The starting design is an antibody Fv modelled against Veg protein from Bacillota, with its CDR-H3 loop lying along a target strand and CDR-H2, CDR-L1 and CDR-L3 gathered around it.

Target sequence: MPDYNAIGEIKDSLEQCVGKKIKLKANGGRKKVIEKEGILENTYPSLFIIRVDESSFSQRFTFNYADVLTKTVELTLIDDKQWNLAAK

Starting design: VH: EVQLVESGGGVVQPGRSLRLSCAASGFDFKLFYMHWVRQAPGKGLEWVAVIFFGDEVKYYADSVKGRFTISRDNSKSTLYLQMNNLRAEDTAVYYCARDLNVLPPGPTQITFSFDYWGQGTLVTVSS VL: QSVLTQPPSVSAAPGQKVTISCSGSSSNFRGSGVSWYQQLPGTAPKLLIYDDDERPSGIPDRFSGSKSGTSATLGITGLQTGDEADYYCGTLDSSGLQWVFGGGTKLTVL

Folding the sequences together gives this model.
């Protein structure tokens, strides 16, 4: 049985990270593993959205908060200083 | 059977407002993303707006941003389009459309498909 | 800004095969699946194909879709006079926020 306090804590943590760069790793079933960098664009009551910018287009992905709890999606906040150094 | 019935169209003057409704039946309305799509007389299709379930996620065509508001009342299985500051180029048949996609478990790329459509309601913006 | 280009019209005889093209930039077609809609005269559109090549329930297998590079194609075999309609392709634009339709193709069955 999922811990509903844990889902609420995940949502609260993600709300504080809106606009930040996130590395995601998702086990998507049909596609074995999805690894991408994106921006946590928005959080909503029932889902959150990550925008992935490619060189010539953008895609958006929806996630349930429970997916983070079950590790169906793993998220890592990317340090802006570290990102800026890599961009050189 | 899935049914979508639009209403609220009519003739209005430029600068005025109009509210469209779409009554949905035959499916669990609250689980589906819903769209408005319009078609000017003799012209092609133009997507207008989408709303996800729970009245929380909304996207708009650039041509209507700031003037149109999509909303829904899940208790009444009804989709709305509030159209403010109407212009002549807003003249069209407005279709209510259901998205094939519902919010599934797991990661899902946002994209759209319009699997059921109403018969449309005509909005004419004319002086 | 994304533009999907379709031929204005195509025609073929009953029983034959026709294809309808939808040309976009590679950015349109890499970022999102393509869907196709049939609009019979005086009626609302109907979904024929989604996610490039998937048919919803109730659409016969004589309708097919494919996508390659900067082009998507709707194929119709065994043409019937009831297939006379306008056909629209659609996909997301490069921003991933805007749905765009092609200009439509009128199919005439002669």
């Amino acid at each position: 049985m999922p811990d509903y306090n844990a889902i609420g804590e995940i949502k609260d943590s993600l709300e504080q990270c809106v606009g930040k760069k996130i590395k995601l790793k998702a086990n998507g079933g049909r596609k074995k593993v999805i690894e991408k960098e994106g921006i946590l664009e928005n959080t909503y009551p029932s889902l959150f959205i990550i925008r992935v910018d490619e060189s010539s287009f953008s895609q958006r992905f929806t996630f349930n908060y429970a997916d983070v709890l079950t590790k169906t999606v793993e998220l890592t906040l990317i340090d802006d200083k570290q990102w800026n150094l890599a961009a050189k | 059977e899935v049914q979508l019935v639009e209403s609220g169209g009519g003739v209005v003057q430029p600068g005025r407002s109009l509210r469209l409704s779409c009554a949905a039946s035959g499916f669990d309305f609250k689980l589906f993303y819903m769209h408005w799509v319009r078609q000017a007389p003799g012209k092609g299709l133009e997507w207008v707006a989408v709303i996800f379930f729970g009245d929380e996620v909304k996207y708009y065509a650039d041509s209507v941003k700031g003037r149109f508001t999509i909303s829904r009342d899940n208790s009444k299985s009804t989709l709305y389009l509030q159209m403010n500051n109407l212009r002549a180029e807003d003249t069209a048949v407005y279709y209510c459309a259901r998205d094939l996609n519902v919010l599934p478990p797991g990661p899902t790329q946002i994209t759209f498909s319009f699997d059921y459509w109403g018969q449309g309601t005509l909005v004419t913006v004319s002086s | 800004q994304s533009v999907l280009t379709q031929p204005p019209s195509v025609s073929a005889a009953p029983g034959q095969k026709v294809t309808i093209s939808c040309s976009g930039s590679s950015s349109n077609f890499r970022g999102s699946g393509v869907s196709w809609y049939q609009q019979l005269p005086g009626t609302a559109p109907k979904l024929l194909i989604y996610d490039d090549d998937e048919r919803p329930s109730g659409i016969p297998d004589r309708f097919s879709g494919s996508k390659s590079g900067t082009s998507a194609t709707l194929g119709i075999t065994g043409l019937q006079t009831g297939d006379e309609a306008d056909y629209y392709c659609g996909t997301l634009d490069s921003s991933g926020l805007q749905w765009v339709f092609g200009g439509g193709t009128k199919l005439t069955v002669l």

Residues are numbered sequentially along each chain, not by an antibody scheme. In CDR-H3, heavy-chain T108 and I110 pair their backbones with target T62 and R60, while heavy-chain P107 and Q109 cover nearby side chains. Heavy-chain E56 and V57 of CDR-H2 meet the target from Y44 to L47, and the light-chain loops engage it from S56 to R60. All structures and outcomes described here are computational predictions about the interface, not measurements.

The first candidate carries heavy-chain Q109L, and its predicted hold on the target is tighter. Leucine rests against target Q59 and F61 as glutamine did, although the backbone of heavy-chain T108 loses a hydrogen bond to target T62. A nonpolar side chain probably suits the aromatic ring of F61 better than an amide does. This design becomes the current lead.

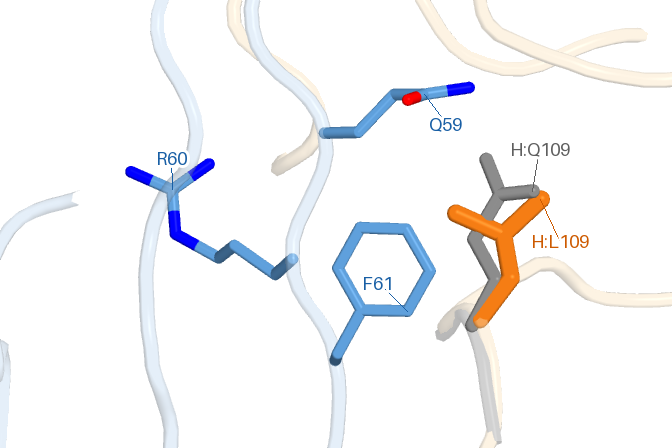
Heavy-chain Q109L beside target Q59, R60 and F61, with the old side chain gray, the new one orange and the target's residues blue. Here and below, any dashes link polar atoms that lie close in one sampled model; the description keeps to bonds found in a majority of the models.

Against the current lead, heavy-chain G106K with light-chain S94H is predicted to make a poorer binder. The lysine only grazes target T62, N64 and D67. In CDR-L3, the histidine gains hydrogen bonds with target R60 but gives up serine's contact with target F57 and backbone pairing with S58, and light-chain S95 loses its bond to R60. Neither edit can be blamed alone.

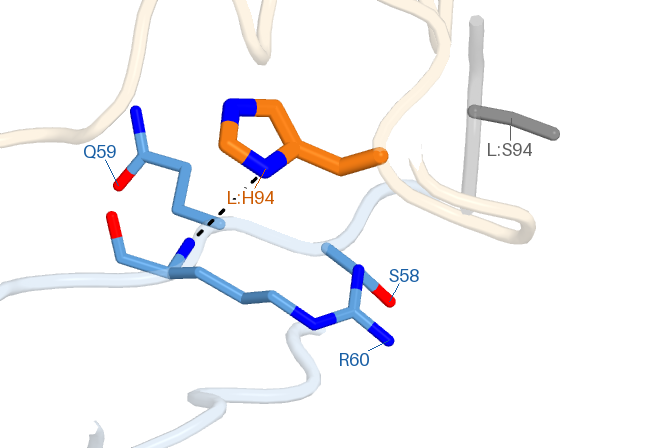
Light-chain S94H near target S58, Q59 and R60, with the old binder laid onto the new pose.

The candidate with heavy-chain Y59L underperforms the current lead in the predictions. This CDR-H2 tyrosine only brushes target E41, I49 and R60, and leucine makes no lasting contact at all. Although heavy-chain V57 gains contact with target L47, the shorter side chain may leave the edge of the interface less well covered.

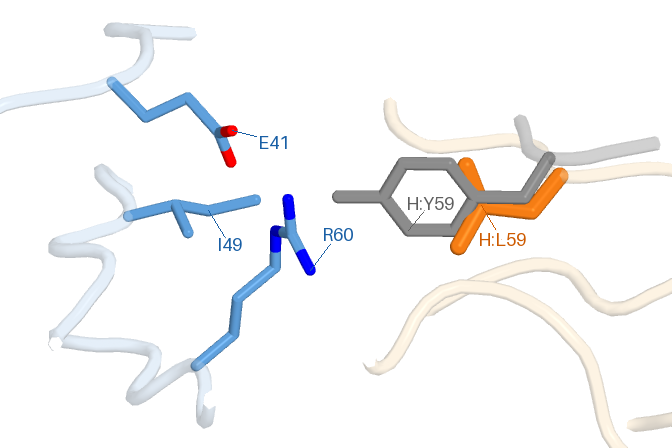
Heavy-chain Y59L with target E41, I49 and R60.

Heavy-chain T108Q and L109Q with light-chain W99G are computed to reduce affinity. The backbone of heavy-chain Q108 gains a hydrogen bond to target T62, but heavy-chain I110 loses contact with target I49. Restoring glutamine beside target F61 undoes the earlier gain and probably contributes. Light-chain position 99 has no persistent target contact either way, so any effect of removing its tryptophan is presumably indirect.

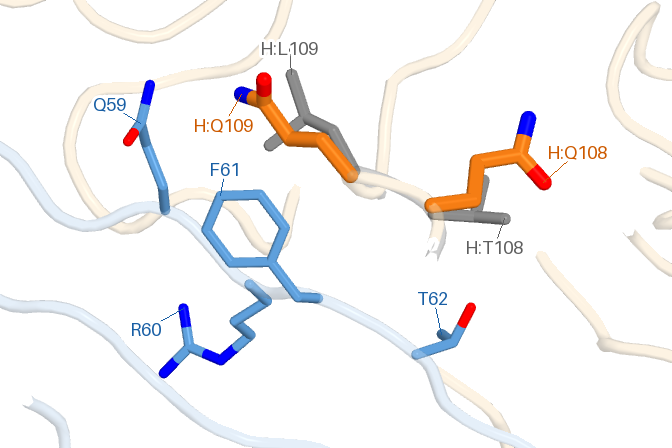
Heavy-chain L109Q and T108Q along target Q59, R60, F61 and T62.

With heavy-chain L109E in place, modelled binding is weaker than for the current lead. Glutamate hydrogen-bonds to target Q59 and still touches F61, but the backbone of light-chain G31 loses its own bond to Q59. Trading one polar contact for another seems not to repay the cost of placing a charge against an aromatic ring.

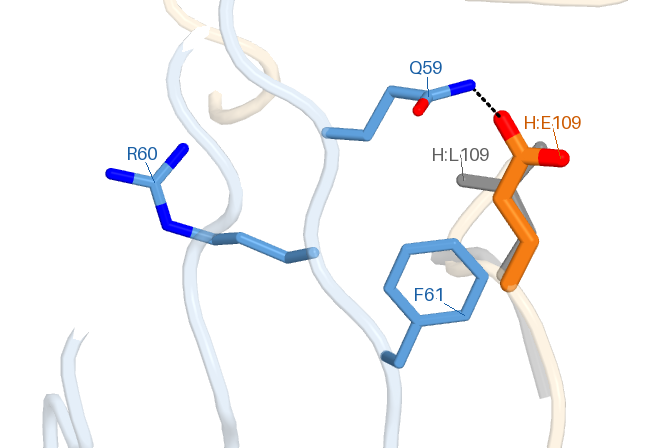
Heavy-chain L109E with target Q59, R60 and F61.

For the candidate carrying heavy-chain V102K and T108Q, predicted association is favored over that of the current lead. The glutamine keeps the backbone pairing with target T62 and adds a further bond to it through its own backbone. The lysine, like the valine it replaces, makes no sustained target contact. Better alignment along the strand may help, but the edits are not separated, and both are carried forward.

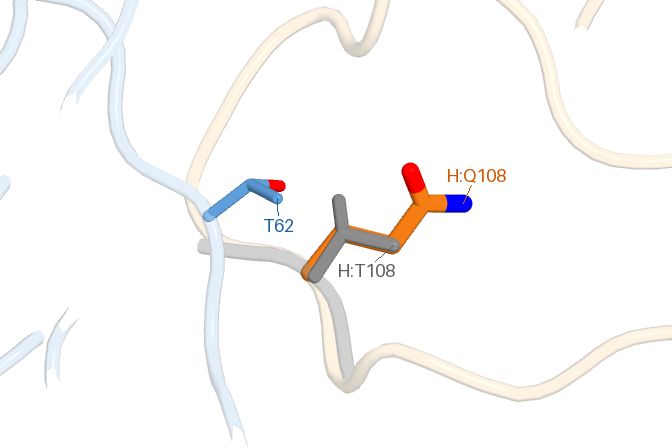
Heavy-chain T108Q opposite target T62.

The next edits are heavy-chain Y59W and light-chain R30K, and the predicted hold is looser. Tryptophan settles against target I49 and R60, which tyrosine scarcely reached, while the CDR-L1 lysine keeps arginine's contact with target F57. The contacts do not explain the decline.

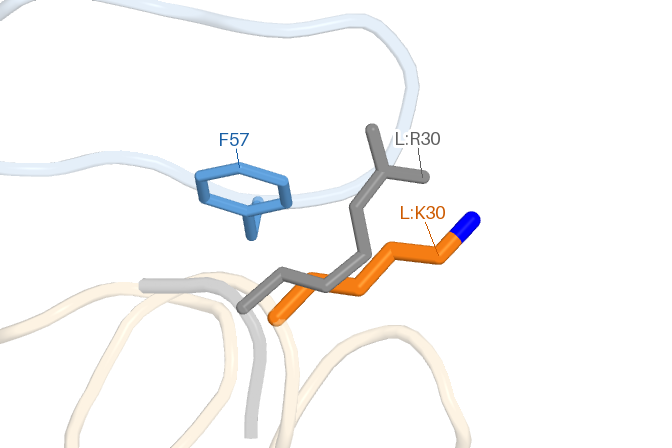
Light-chain R30K beside target F57.

Against the current lead, heavy-chain P104K with light-chain R30L and L97P is predicted to leave binding about the same. The lysine loses proline's backbone hydrogen bond to target N64, while the new leucine and proline still meet target F57 and R60 respectively. Light-chain S94 gains bonds to target S58 and R60, perhaps offsetting losses elsewhere. These edits are not retained.

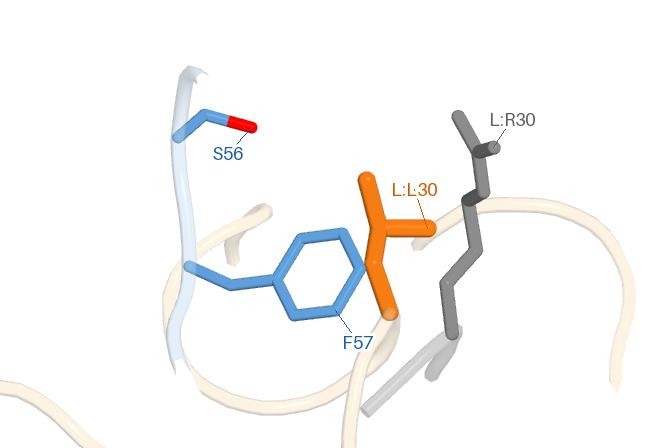
Light-chain R30L with target S56 and F57.

The set of heavy-chain E56D and P104S with light-chain S94N is computed to outperform the current lead. The shorter aspartate gives up target Y44 but keeps its contact with P45 and its hydrogen bonds to S46. Serine preserves the backbone bond to target N64, and the backbone of nearby heavy-chain G106 now bonds to target D67. Asparagine leaves target F57 to lie against S58, bonding to that residue's backbone and, through its own backbone, to target R60. Some other bonds are lost, but the rearranged polar network appears to fit better overall. All three edits enter the current lead.

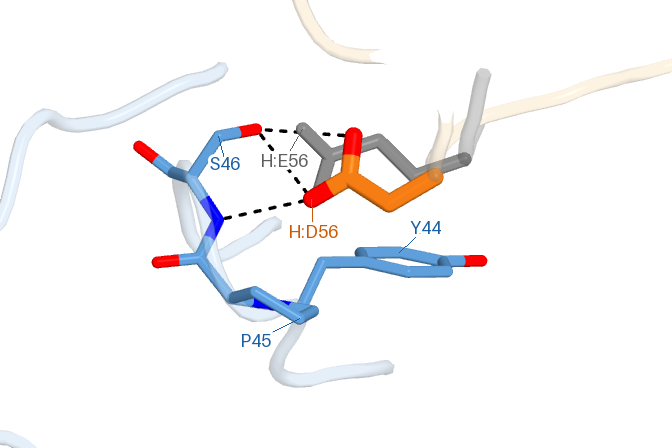
Heavy-chain E56D with target Y44, P45 and S46.

Heavy-chain V57M and G106T with light-chain S27E are predicted to reduce affinity sharply. Methionine extends valine's contacts with target Y44 and L47 to I49, and glutamate reaches target S56. However, threonine loses glycine's backbone bond to target D67, heavy-chain D56 loses its bonds to target S46, and heavy-chain F52 leaves target T62. The added bulk plausibly displaces the loops from their polar anchors.

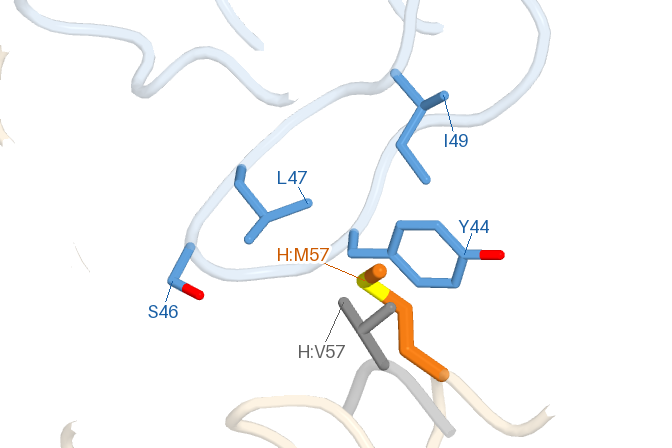
Heavy-chain V57M among target Y44, S46, L47 and I49.

With heavy-chain L109E and light-chain R30E and L97I in place, expected binding is weaker than for the current lead. The edited light-chain residues keep their respective contacts with target F57 and R60, and heavy-chain E109 again bonds to target Q59 beside F61. Heavy-chain D56 and light-chain N94 lose bonds to the target backbone. The result agrees with L109E alone, though the other edits may contribute.

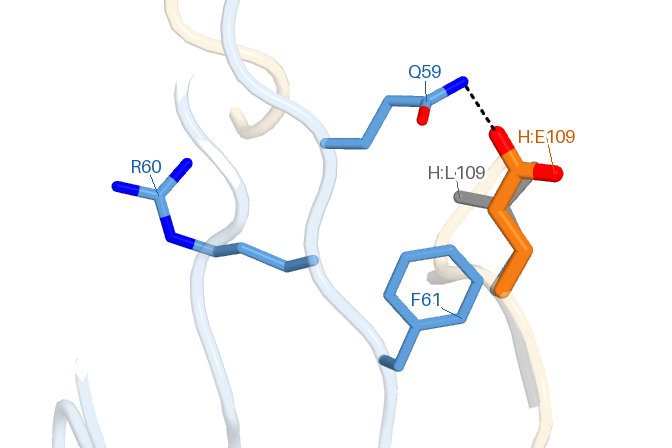
Heavy-chain L109E beside target Q59, R60 and F61.

For the candidate carrying light-chain L97R, modelled association is disfavored relative to the current lead. This CDR-L3 arginine lies against target R60 as leucine did, but brings like charges close together. Repulsion is the likely cost, and a regained bond from light-chain S95 to R60 does not make up for it.

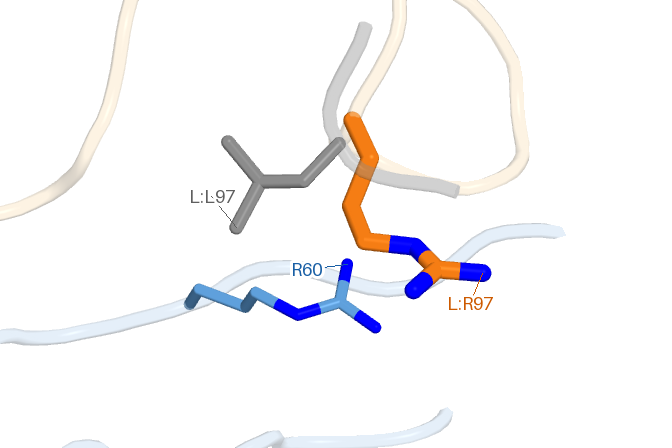
Light-chain L97R next to target R60.

The edits heavy-chain L109V and I110V loosen the predicted hold. The first valine keeps target F61 but loses Q59. The second keeps its backbone pairing with target R60 but no longer reaches I49 or T62. Hydrophobic character alone thus seems insufficient along this strand, where side-chain length probably matters too.

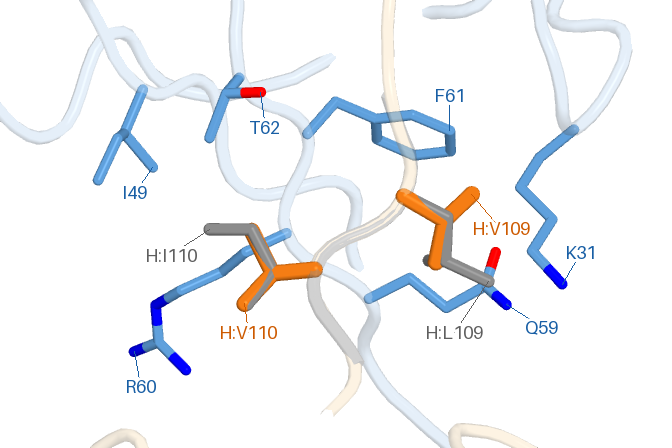
Heavy-chain I110V and L109V with target I49 and Q59 to T62.

Against the current lead, heavy-chain D56K and Y59E with light-chain N94W are predicted to make a far poorer binder. Lysine abandons target P45 and the hydrogen bonds to S46, and glutamate loses tyrosine's faint contacts. Tryptophan pairs its backbone with target S58 but lacks asparagine's bond to target R60. Heavy-chain F52 and V57 also lose contacts, suggesting that much of CDR-H2 loosens.

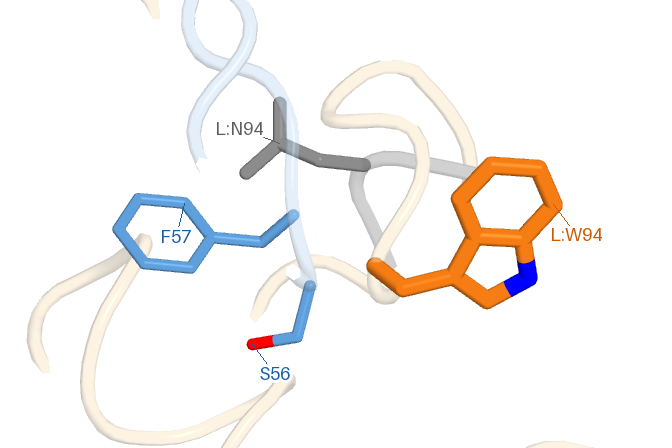
Light-chain N94W near target S56 and F57, with the old binder laid onto the new pose.

With light-chain R30Y in place, computed binding is about the same as for the current lead, which stays unchanged. Tyrosine leans on target F57 just as arginine does, so an aromatic partner for that ring brings no evident advantage.

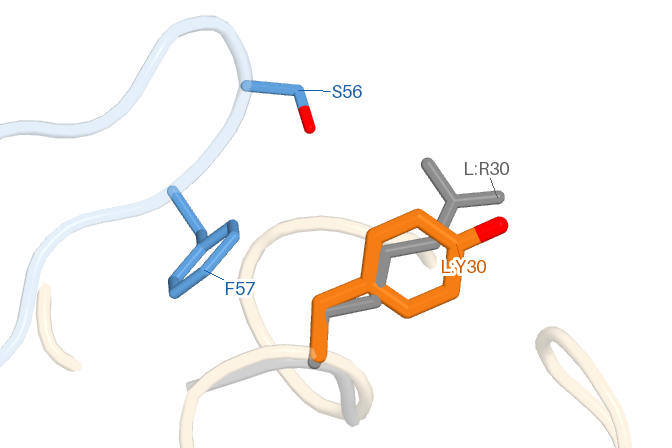
Light-chain R30Y with target S56 and F57.

For the candidate carrying heavy-chain P107M and light-chain R30L, predicted association is favored over that of the current lead. Proline touched target A26, F63 and V73. Methionine gives up V73 but spreads across target L24, A26, I34, K36, F61 and F63, a largely hydrophobic patch well suited to a long, flexible, nonpolar side chain. Leucine simply maintains the contact with target F57. Methionine is therefore the likelier source of the gain, although it is never tested alone. Both edits are kept.

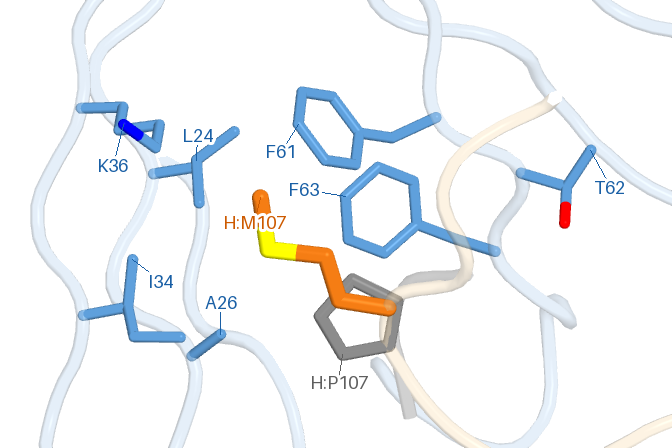
Heavy-chain P107M among target L24, A26, I34, K36, F61, T62 and F63.

This candidate is the best overall and is predicted to bind far better than the starting design. It carries heavy-chain E56D, V102K, P104S, P107M, T108Q and Q109L, with light-chain R30L and S94N.

Final design: VH: EVQLVESGGGVVQPGRSLRLSCAASGFDFKLFYMHWVRQAPGKGLEWVAVIFFGDDVKYYADSVKGRFTISRDNSKSTLYLQMNNLRAEDTAVYYCARDLNKLSPGMQLITFSFDYWGQGTLVTVSS VL: QSVLTQPPSVSAAPGQKVTISCSGSSSNFLGSGVSWYQQLPGTAPKLLIYDDDERPSGIPDRFSGSKSGTSATLGITGLQTGDEADYYCGTLDNSGLQWVFGGGTKLTVL

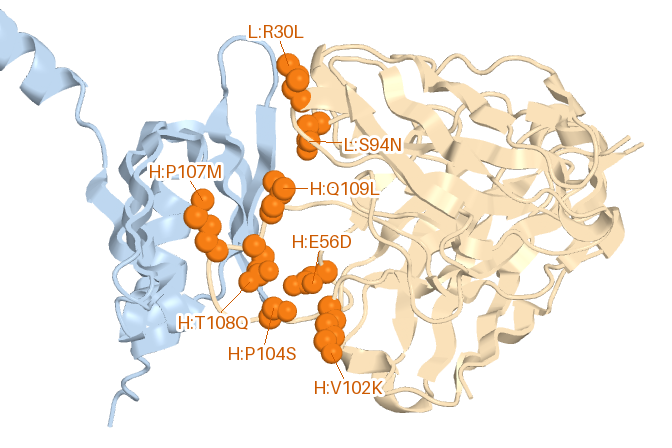
The whole final complex, with the target pale blue, the binder pale orange and side chains that differ from the start as orange spheres.

The predictions favor a binder whose CDR-H3 pairs its backbone with target R60 and T62 and covers the surrounding strands with sizeable nonpolar side chains: methionine, leucine and isoleucine at heavy-chain 107, 109 and 110. Around this core they favor compact residues that preserve hydrogen bonds, namely heavy-chain D56 at target S46, heavy-chain S104 and G106 at target N64 and D67, and light-chain N94 at target S58 and R60. Light-chain 30 keeps its contact with target F57 through varied side chains, while heavy-chain 59 fares best as tyrosine among the candidates tried.

Single edits argue against glutamine or glutamate at heavy-chain 109, leucine at heavy-chain 59 and a positive charge at light-chain 97 beside target R60. Combined edits suggest, less specifically, avoiding shorter side chains at heavy-chain 109 and 110, charge reversal at heavy-chain 56, and extra bulk at heavy-chain 57 and 106 or an aromatic ring at light-chain 94.